# Reading a minibinder interface on a Fusobacterium peptidylprolyl isomerase

The target, a Fusobacterium peptidylprolyl isomerase or possibly one domain of it: MKKICGIVSIIAAGILITGCNETNNKTTNNVPAQITLTEKEKQKDKDEVARILVYKALLEEVKKAEFTPEELENIQIAQNQIKINYFIERELKNKTQITDEEAADFYKKHKDQFDDKPLEEMLPILYKSLAVEKYNQAQVEYYNSIIEKYKLNDILKKEGIIKDEKAEKIDGKEVEKI

The starting binder, 75 residues long: MRFEFFEEFFDKPSSSKNEVVKALFPIFSEEFFENMEEQLEKYSESDDGNFYFVYEIFRRDFENMFEFFMELLDQ

Computed backbone of the complex, before any changes:
């Protein structure tokens, strides 16, 4: 497992204060890419600025890296998962809005479980909790629609992952598949 | 199964906020499992309805919901 805390500590210790890399060209074998900050980035607190600088430096190292075909495939899988998660969240966000009526109805239905806590005390947490529940329900519904749209069960049967009742009738014998 | 998930959760210190969170989590957890059972039952009655990755989505969603409620608790 990688340890990253030391790099941040070196940057936080003010290595950039010196700027000495330009004055010590004779002592270095190469000149690293110059890392710059936008005006918005300069105005963040020092810990956040330090993290941004490390992030940008690491991206320069990634640009120089050579990846094997297996490594590129693993990277692509991870990138696809990030895109899928963002896409689903974007598609479902309008289905996660909680109205005051929904929150009030939930409170009334479960009031005896809240030990006399007033609705106003519960509302901030209740809105968030209901939104999570609604998002989860919408996710399952969306995945079911994708399974149906692309006929994914038919693929599972064709590949022998689940049982195909039609194929068993044609063969005239009972075959059990995992 | 429900109790094993809940023990660490309910051991957190009592406070006005934490008591709200502790009251809500069992309600949402029960509704989550009721919905999961209903959805999986629809598909378990037919070989055509057996979707292993939908089951994995329920597992992931529960873990995320539990972490959401855990993060709401004051330590």
């Amino acid at each position: 497992m990688k340890k990253i805390c030391g790099i941040v500590s070196i940057i936080a210790a003010g290595i950039l204060i010196t700027g000495c890399n330009e004055t010590n060209n004779k002592t270095t074998n190469n000149v690293p890419a110059q890392i710059t900050l936008t005006e918005k980035e300069k105005q963040k607190d020092k810990d956040e600025v330090a993290r941004i600088l490390v992030y940008k430096a690491l991206l320069e190292e990634v640009k120089k890296a050579e990846f094997t075909p297996e490594e590129l495939e693993n990277i692509q899988i991870a990138q696809n998962q990030i895109k899928i998660n963002y896409f689903i969240e974007r598609e479902l966000k309008n289905k996660t809005q909680i109205t005051d009526e929904e929150a009030a109805d939930f409170y009334k239905k479960h009031k005896d479980q809240f030990d006399d806590k007033p609705l106003e005390e519960m509302l901030p947490i209740l809105y968030k909790s209901l939104a999570v529940e609604k998002y989860n329900q919408a996710q399952v519904e969306y995945y079911n629609s994708i399974i149906e749209k692309y006929k994914l069960n038919d693929i599972l049967k064709k590949e022998g992952i689940i049982k195909d009742e039609k194929a068993e009738k044609i063969d005239g014998k009972e075959v059990e598949k995992i | 199964m429900r109790f094993e998930f809940f023990e660490e959760f309910f051991d957190k210190p009592s406070s006005s906020k934490n008591e709200v969170v502790k009251a809500l989590f069992p309600i949402f957890s029960e509704e989550f499992f009721e919905n999961m059972e209903e959805q999986l039952e629809k598909y378990s009655e037919s070989d055509d309805g057996n979707f292993y990755f939908v089951y994995e989505i329920f597992r992931r969603d529960f873990e995320n919901m539990f972490e959401f409620f855990m993060e709401l608790l004051d330590q």

The site is mostly helical. At one end, the binder's helix 2 lies against target residues including F106, H110, F114 and I125. Its helix 3 follows the target from K128 past V140 to I147 and L152. All structures and outcomes here are computed, not measured: each effect comes from comparing how predicted complexes score.

Each variant is built on the best design so far, called the parent.

## 1. What does L24F/F68A do?

On helix 2, the binder's L24 rests against target F114, M122, I125 and L126. On helix 3, its F68 covers target K128, S129 and V132.

Result: Predicted affinity is far lower, and the model cannot place the binder reliably. Crowding at 24 or lost surface at 68 could be responsible.

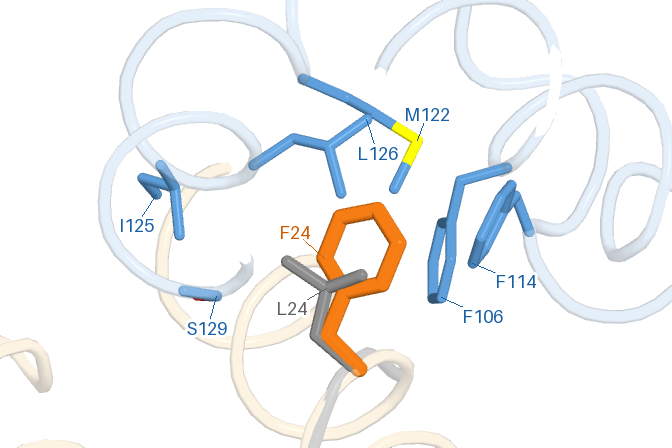
L24F laid onto the parent's pose near target F114, M122 and I125, with the old side chain gray, the new one orange and target residues blue. Only one of the repeated predictions is pictured each time, with dashes for its possible hydrogen bonds; the text goes by what most predictions agree on, which may be fewer bonds.

## 2. How does K17S/F28L/Y52F fare?

The binder's K17 grazes target I125, and its Y52 meets I162. Its F28 nestles among target F106, L126, S129, L130 and E133.

Result: The variant scores far below the parent, with no dependable pose. Shrinking the well-surrounded F28 is a plausible cause, though it is not isolated here.

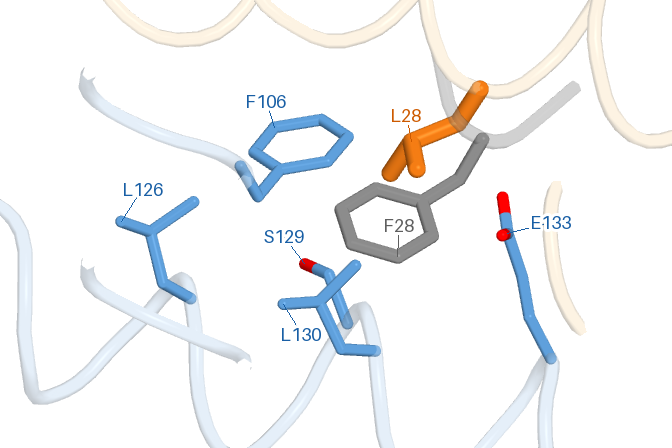
F28L with target F106, L126, S129, L130 and E133.

## 3. What follows from F28N/D48A?

A small amide replaces the F28 ring beside target F106. The binder's loop residue D48, which makes a backbone hydrogen bond to target N153, becomes alanine.

Result: The pair is predicted to be very damaging, and the binding mode is uncertain. Asparagine probably makes a poor partner for the nonpolar F106 and L130.

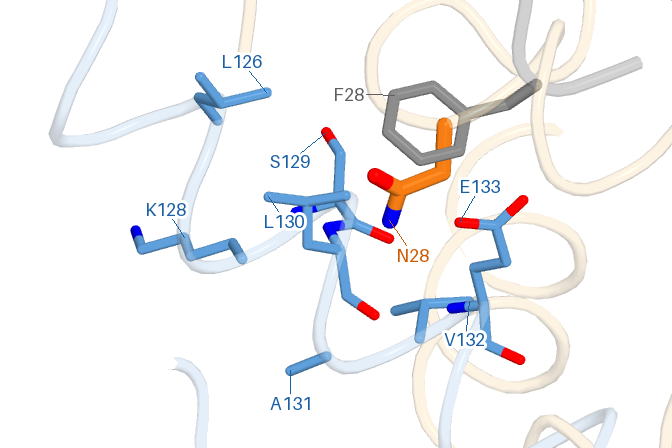
F28N laid onto the parent's pose near target L126, S129, L130 and E133.

## 4. What about F51I/D61A?

The binder's F51 sits in a loop without lasting target contact, while its D61 leans on target N136 from helix 3.

Result: Predicted affinity is lower. No trustworthy pose emerges, so the contacts cannot say which substitution matters.

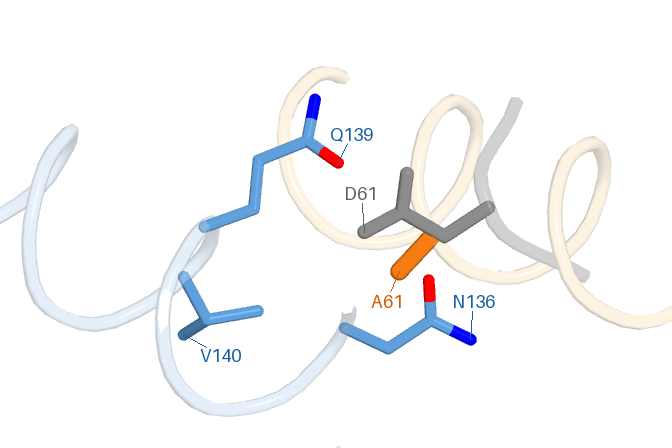
D61A with target N136, Q139 and V140.

## 5. What does F53L do alone?

The binder's F53, on helix 3, lies against the target's hydrophobic I147 and L152. Leucine is also nonpolar, but smaller.

Result: In this parent, F53L is expected to hurt badly. The model settles on no convincing arrangement, leaving the reason open.

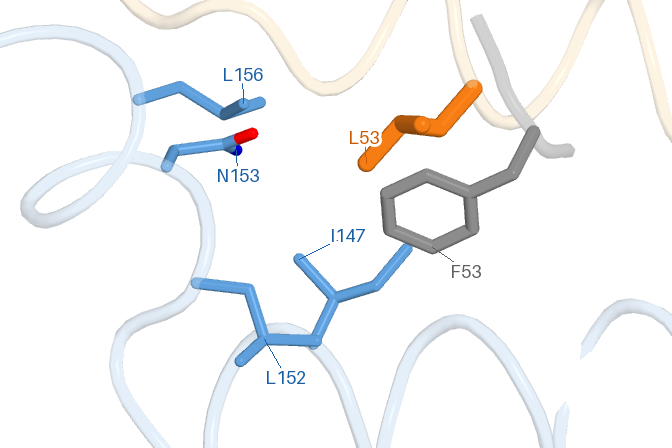
F53L with target I147, L152, N153 and L156.

## 6. What happens with E31R?

The binder's E31, on helix 2, sits close to target E133, another negative charge.

Result: Predicted affinity is far higher, and E31R joins the parent. R31 forms a salt bridge with target E133, hydrogen-bonds to H110 and lies against F106. Turning repulsion into attraction likely outweighs its new proximity to the target's positive K109.

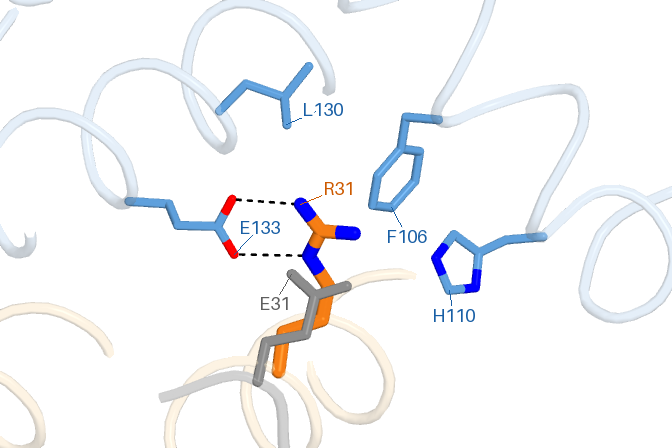
E31R with target F106, H110, L130 and E133.

## 7. How does L24F/F69V compare?

The binder's L24 now touches target F106, I125 and L126, and its F69 touches S129.

Result: This variant falls far below the new parent and cannot be positioned with confidence. Both L24F variants do poorly, suggesting limited room for a ring, but each carries a second substitution.

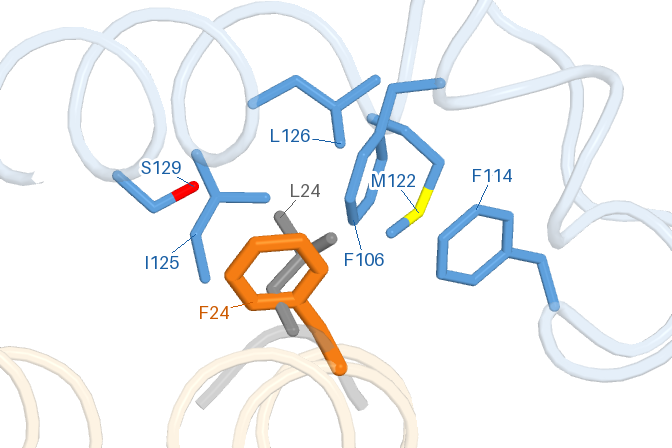
L24F with target F106, F114, I125 and L126.

## 8. What does A23W change?

The binder's A23, on helix 2, only brushes target Q113, F114 and K117. Tryptophan is much bulkier.

Result: The substitution is expected to hurt. W23 spreads over those residues plus target D115 and M122, and hydrogen-bonds to the Q113 backbone. However, the binder shifts: its F28 leaves target L126 and its F69 leaves S129. The local gain may cost a better fit elsewhere.

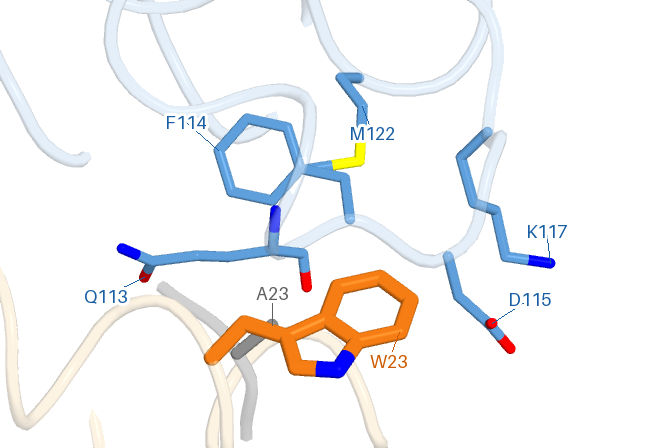
A23W with target Q113, F114, D115, K117 and M122.

## 9. Where does S16N/A23P/F28L land?

All three lie on helix 2. The binder's S16 hydrogen-bonds to target E121, A23 skims the F114 region, and F28 fills the space by F106 and L130.

Result: It scores far below the parent. N16 finds no regular partner, P23 meets target Q113 and F114, and L28 keeps only F106 and S129. Thinner packing, the missing hydrogen bond and a helix strained by proline could all contribute.

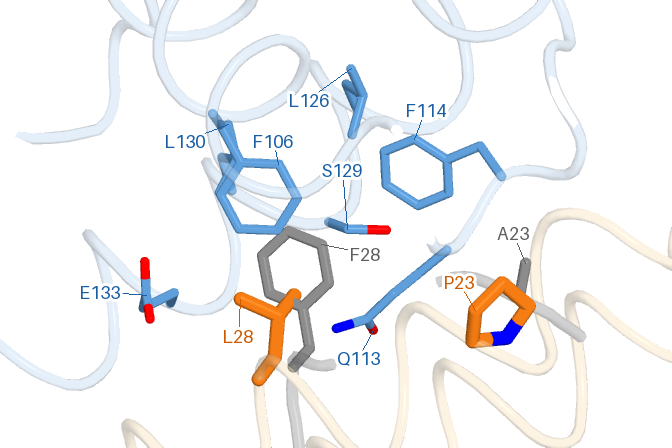
F28L and A23P with target F106, Q113, F114, S129 and L130.

## 10. What comes of G49D/F53L/D61A?

The binder's loop residue G49 lightly contacts target N153 and I162. Its F53 rests on I147, and its D61 on N136.

Result: The combination is predicted to be advantageous, and all three substitutions carry forward. In a shifted pose, L53 fits among target I147, L152, N153 and L156, with a backbone hydrogen bond to N153. A61 makes a backbone hydrogen bond to N136, while D49 sits near the like-charged E165.

F53L and D61A both appeared in lower-scoring variants before E31R, so their effects seem to depend on context. No single substitution can take the credit.

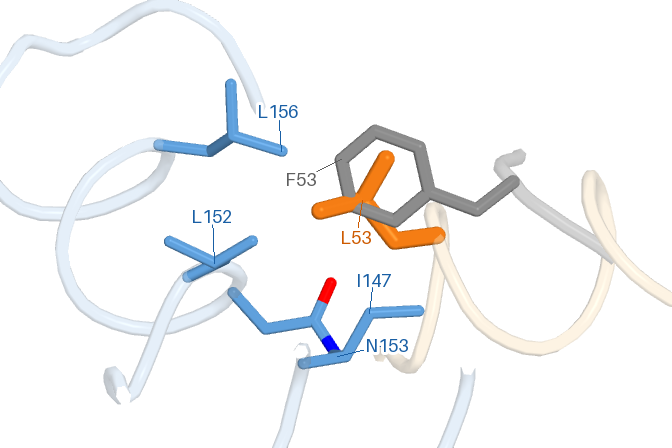
F53L with target I147, L152, N153 and L156.

## 11. What is the effect of N35G/L53V/I57W?

The binder's N35 touches target Q137, L53 occupies the I147/L152/L156 patch, and I57 spans V140, Y143 and I147.

Result: Predicted affinity is lower. G35 loses its contact, V53 retains only target I147, and W57 only Y143. Valine may be too short and tryptophan the wrong shape, while glycine can loosen a helix.

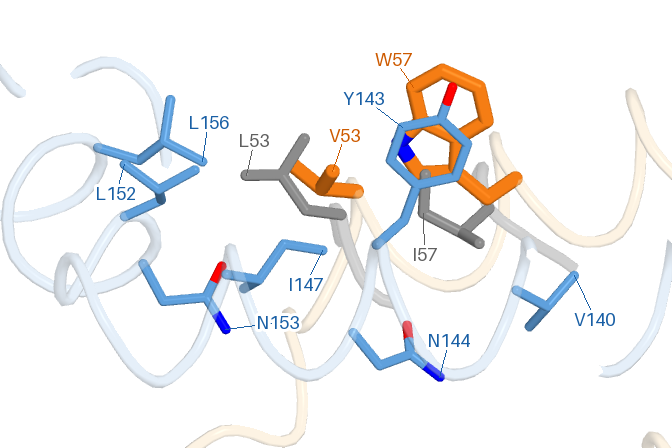
L53V and I57W with target V140, Y143, I147, L152 and L156.

## 12. How does F28L/D48E score?

In this parent, the binder's F28 contacts target F106, S129, L130 and E133. Its D48 has no consistent partner.

Result: It comes in far below the parent. L28 gives up target L130 and E133, and E48 remains unengaged, pointing to position 28 as the likelier cause.

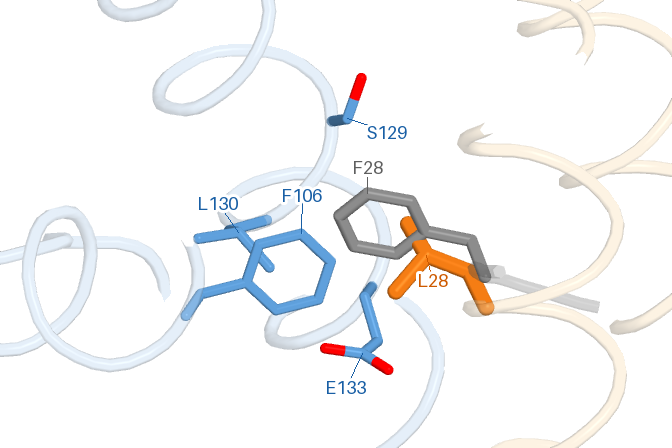
F28L with target F106, S129, L130 and E133.

## 13. What does F28I/D47K/M65F bring?

Besides exchanging the F28 ring, this reverses the charge of the binder's D47, which forms a salt bridge with target K166. Binder M65 only just reaches N136.

Result: The set is predicted to be very damaging. The pose moves, I28 misses target L130, K47 loses the salt bridge, and F65 merely grazes V132 and N136. Either loss could matter.

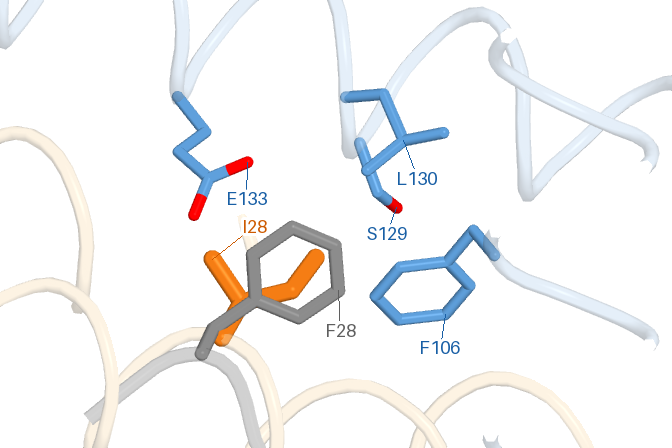
F28I with target F106, S129, L130 and E133.

## 14. What does F28L do by itself?

Only the binder's ring against target F106, S129, L130 and E133 changes.

Result: Predicted affinity is far lower. L28 again fails to reach L130 and E133, and small gains elsewhere do not compensate. This isolates position 28: being hydrophobic is apparently insufficient without phenylalanine's size and flat shape.

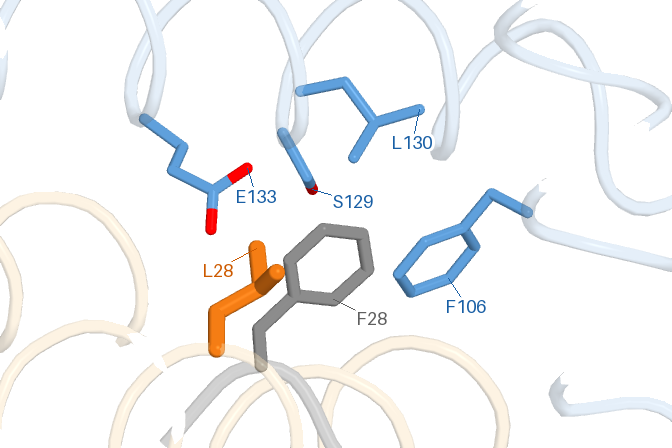
F28L beside target F106, S129, L130 and E133.

## 15. What about F28N/L72Y?

Asparagine takes the binder's position beside target F106 and L130. Tyrosine replaces its L72, which touches target I125 from helix 3.

Result: The pair is expected to hurt severely. Y72 preserves the I125 contact, but N28 hardly reaches F106, S129 or E133, consistent with an underfilled pocket.

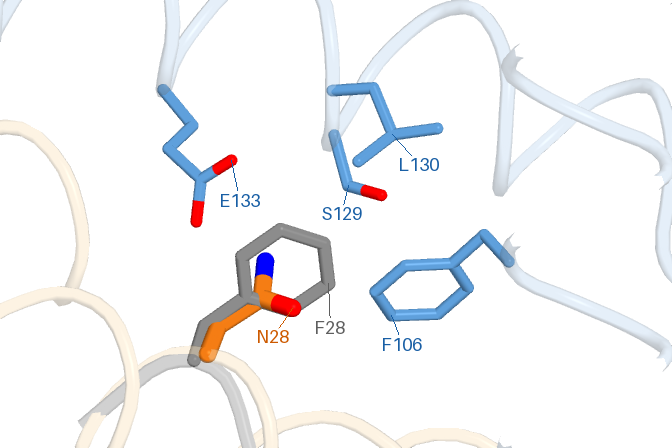
F28N with target F106, S129, L130 and E133.

## 16. How does D48L/F68L turn out?

The binder's D48 has no stable target contact, while its F68 lies across target K128, S129 and V132.

Result: The variant scores far below the parent. L48 finds no partner, L68 holds only V132, and binder L72 loses target I125. The ring probably seats this end of helix 3, although D48L may share the blame.

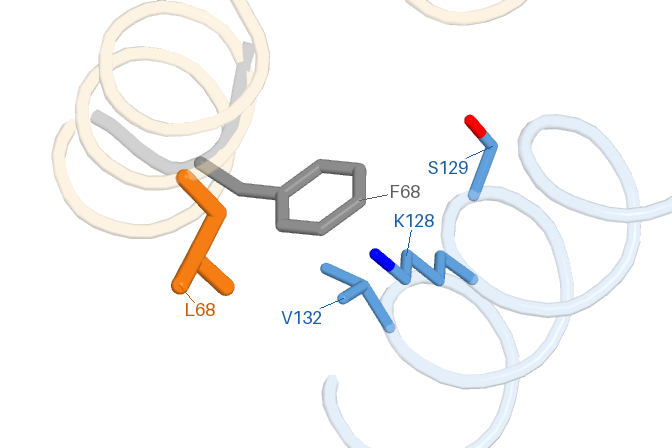
F68L with target K128, S129 and V132.

## 17. What does N35F/V54N do?

The binder's N35 meets target Q137 from helix 2, and its V54 meets N144 from helix 3.

Result: Predicted affinity is higher, and both substitutions enter the parent. F35 covers target Q137, V140 and E141. N54 hydrogen-bonds to N144 and N153 and touches I147, while binder Q39 gains a hydrogen bond to N144. Broader packing and well-matched amides may both help.

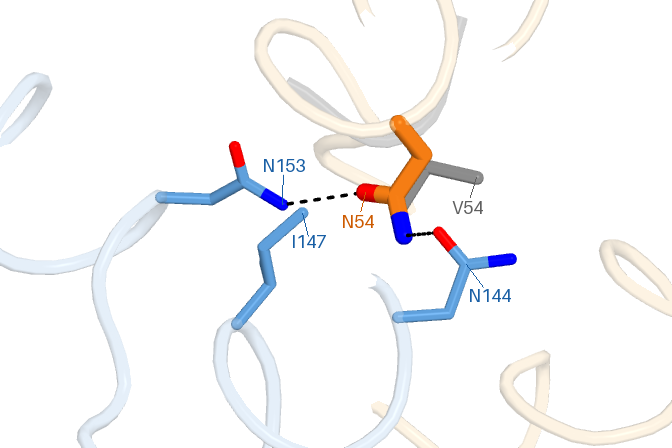
V54N with target N144, I147 and N153.

## 18. What difference does I57V make?

The binder's I57 now rests on target V140 and Y143. Valine is one carbon smaller.

Result: The substitution is predicted to be tolerated, scoring about level with the parent, which stays. V57 keeps both contacts, so the extra carbon seems to add little.

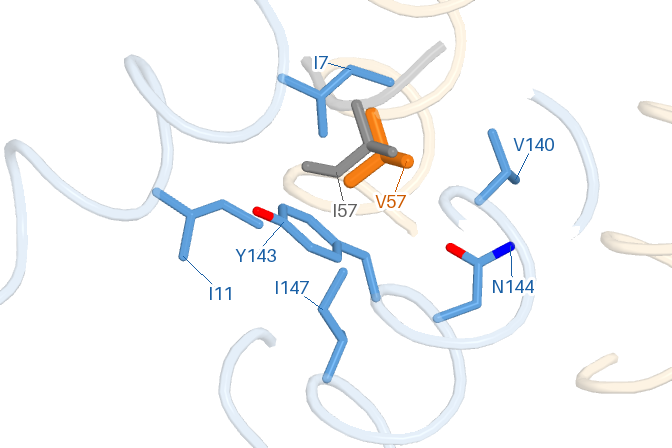
I57V with target V140, Y143, N144 and I147.

## What this target wants

The best design is variant 17, which carries E31R/N35F/G49D/F53L/V54N/D61A. It scores far above the start, with a confidently predicted interface.

Its sequence: MRFEFFEEFFDKPSSSKNEVVKALFPIFSERFFEFMEEQLEKYSESDDDNFYLNYEIFRRAFENMFEFFMELLDQ

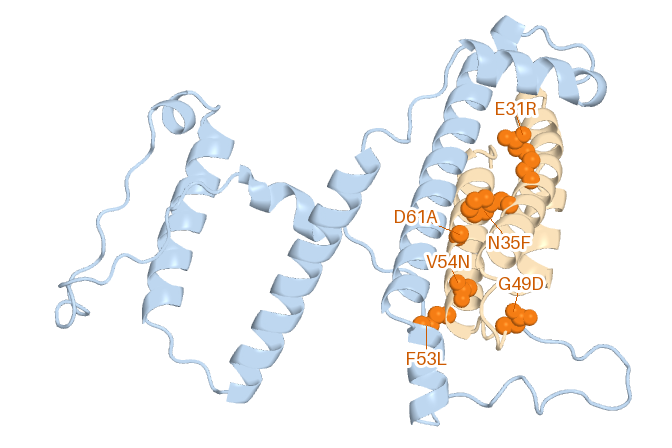
The final complex, with the target pale blue, the binder pale orange and side chains that differ from the start as orange spheres.

On the binder's helix 2, the predictions most clearly favor phenylalanine at 28, against target F106 and L130, and arginine at 31, opposite E133. Binder V20, L24 and I27 supply nonpolar packing alongside them.

Evidence from combined substitutions favors a ring at binder position 35 over target V140, an amide at 54 between N144 and N153, and a ring at 68 across K128, S129 and V132. Leucine at 53 suits the I147/L152/L156 patch, but only in the later designs. Position 57 accepts isoleucine or valine.

The predictions argue against smaller residues at 28, an acid at 31 and tryptophan at 23. Less conclusively, they disfavor phenylalanine at 24, shrinking 68, and the set containing valine at 53 and tryptophan at 57.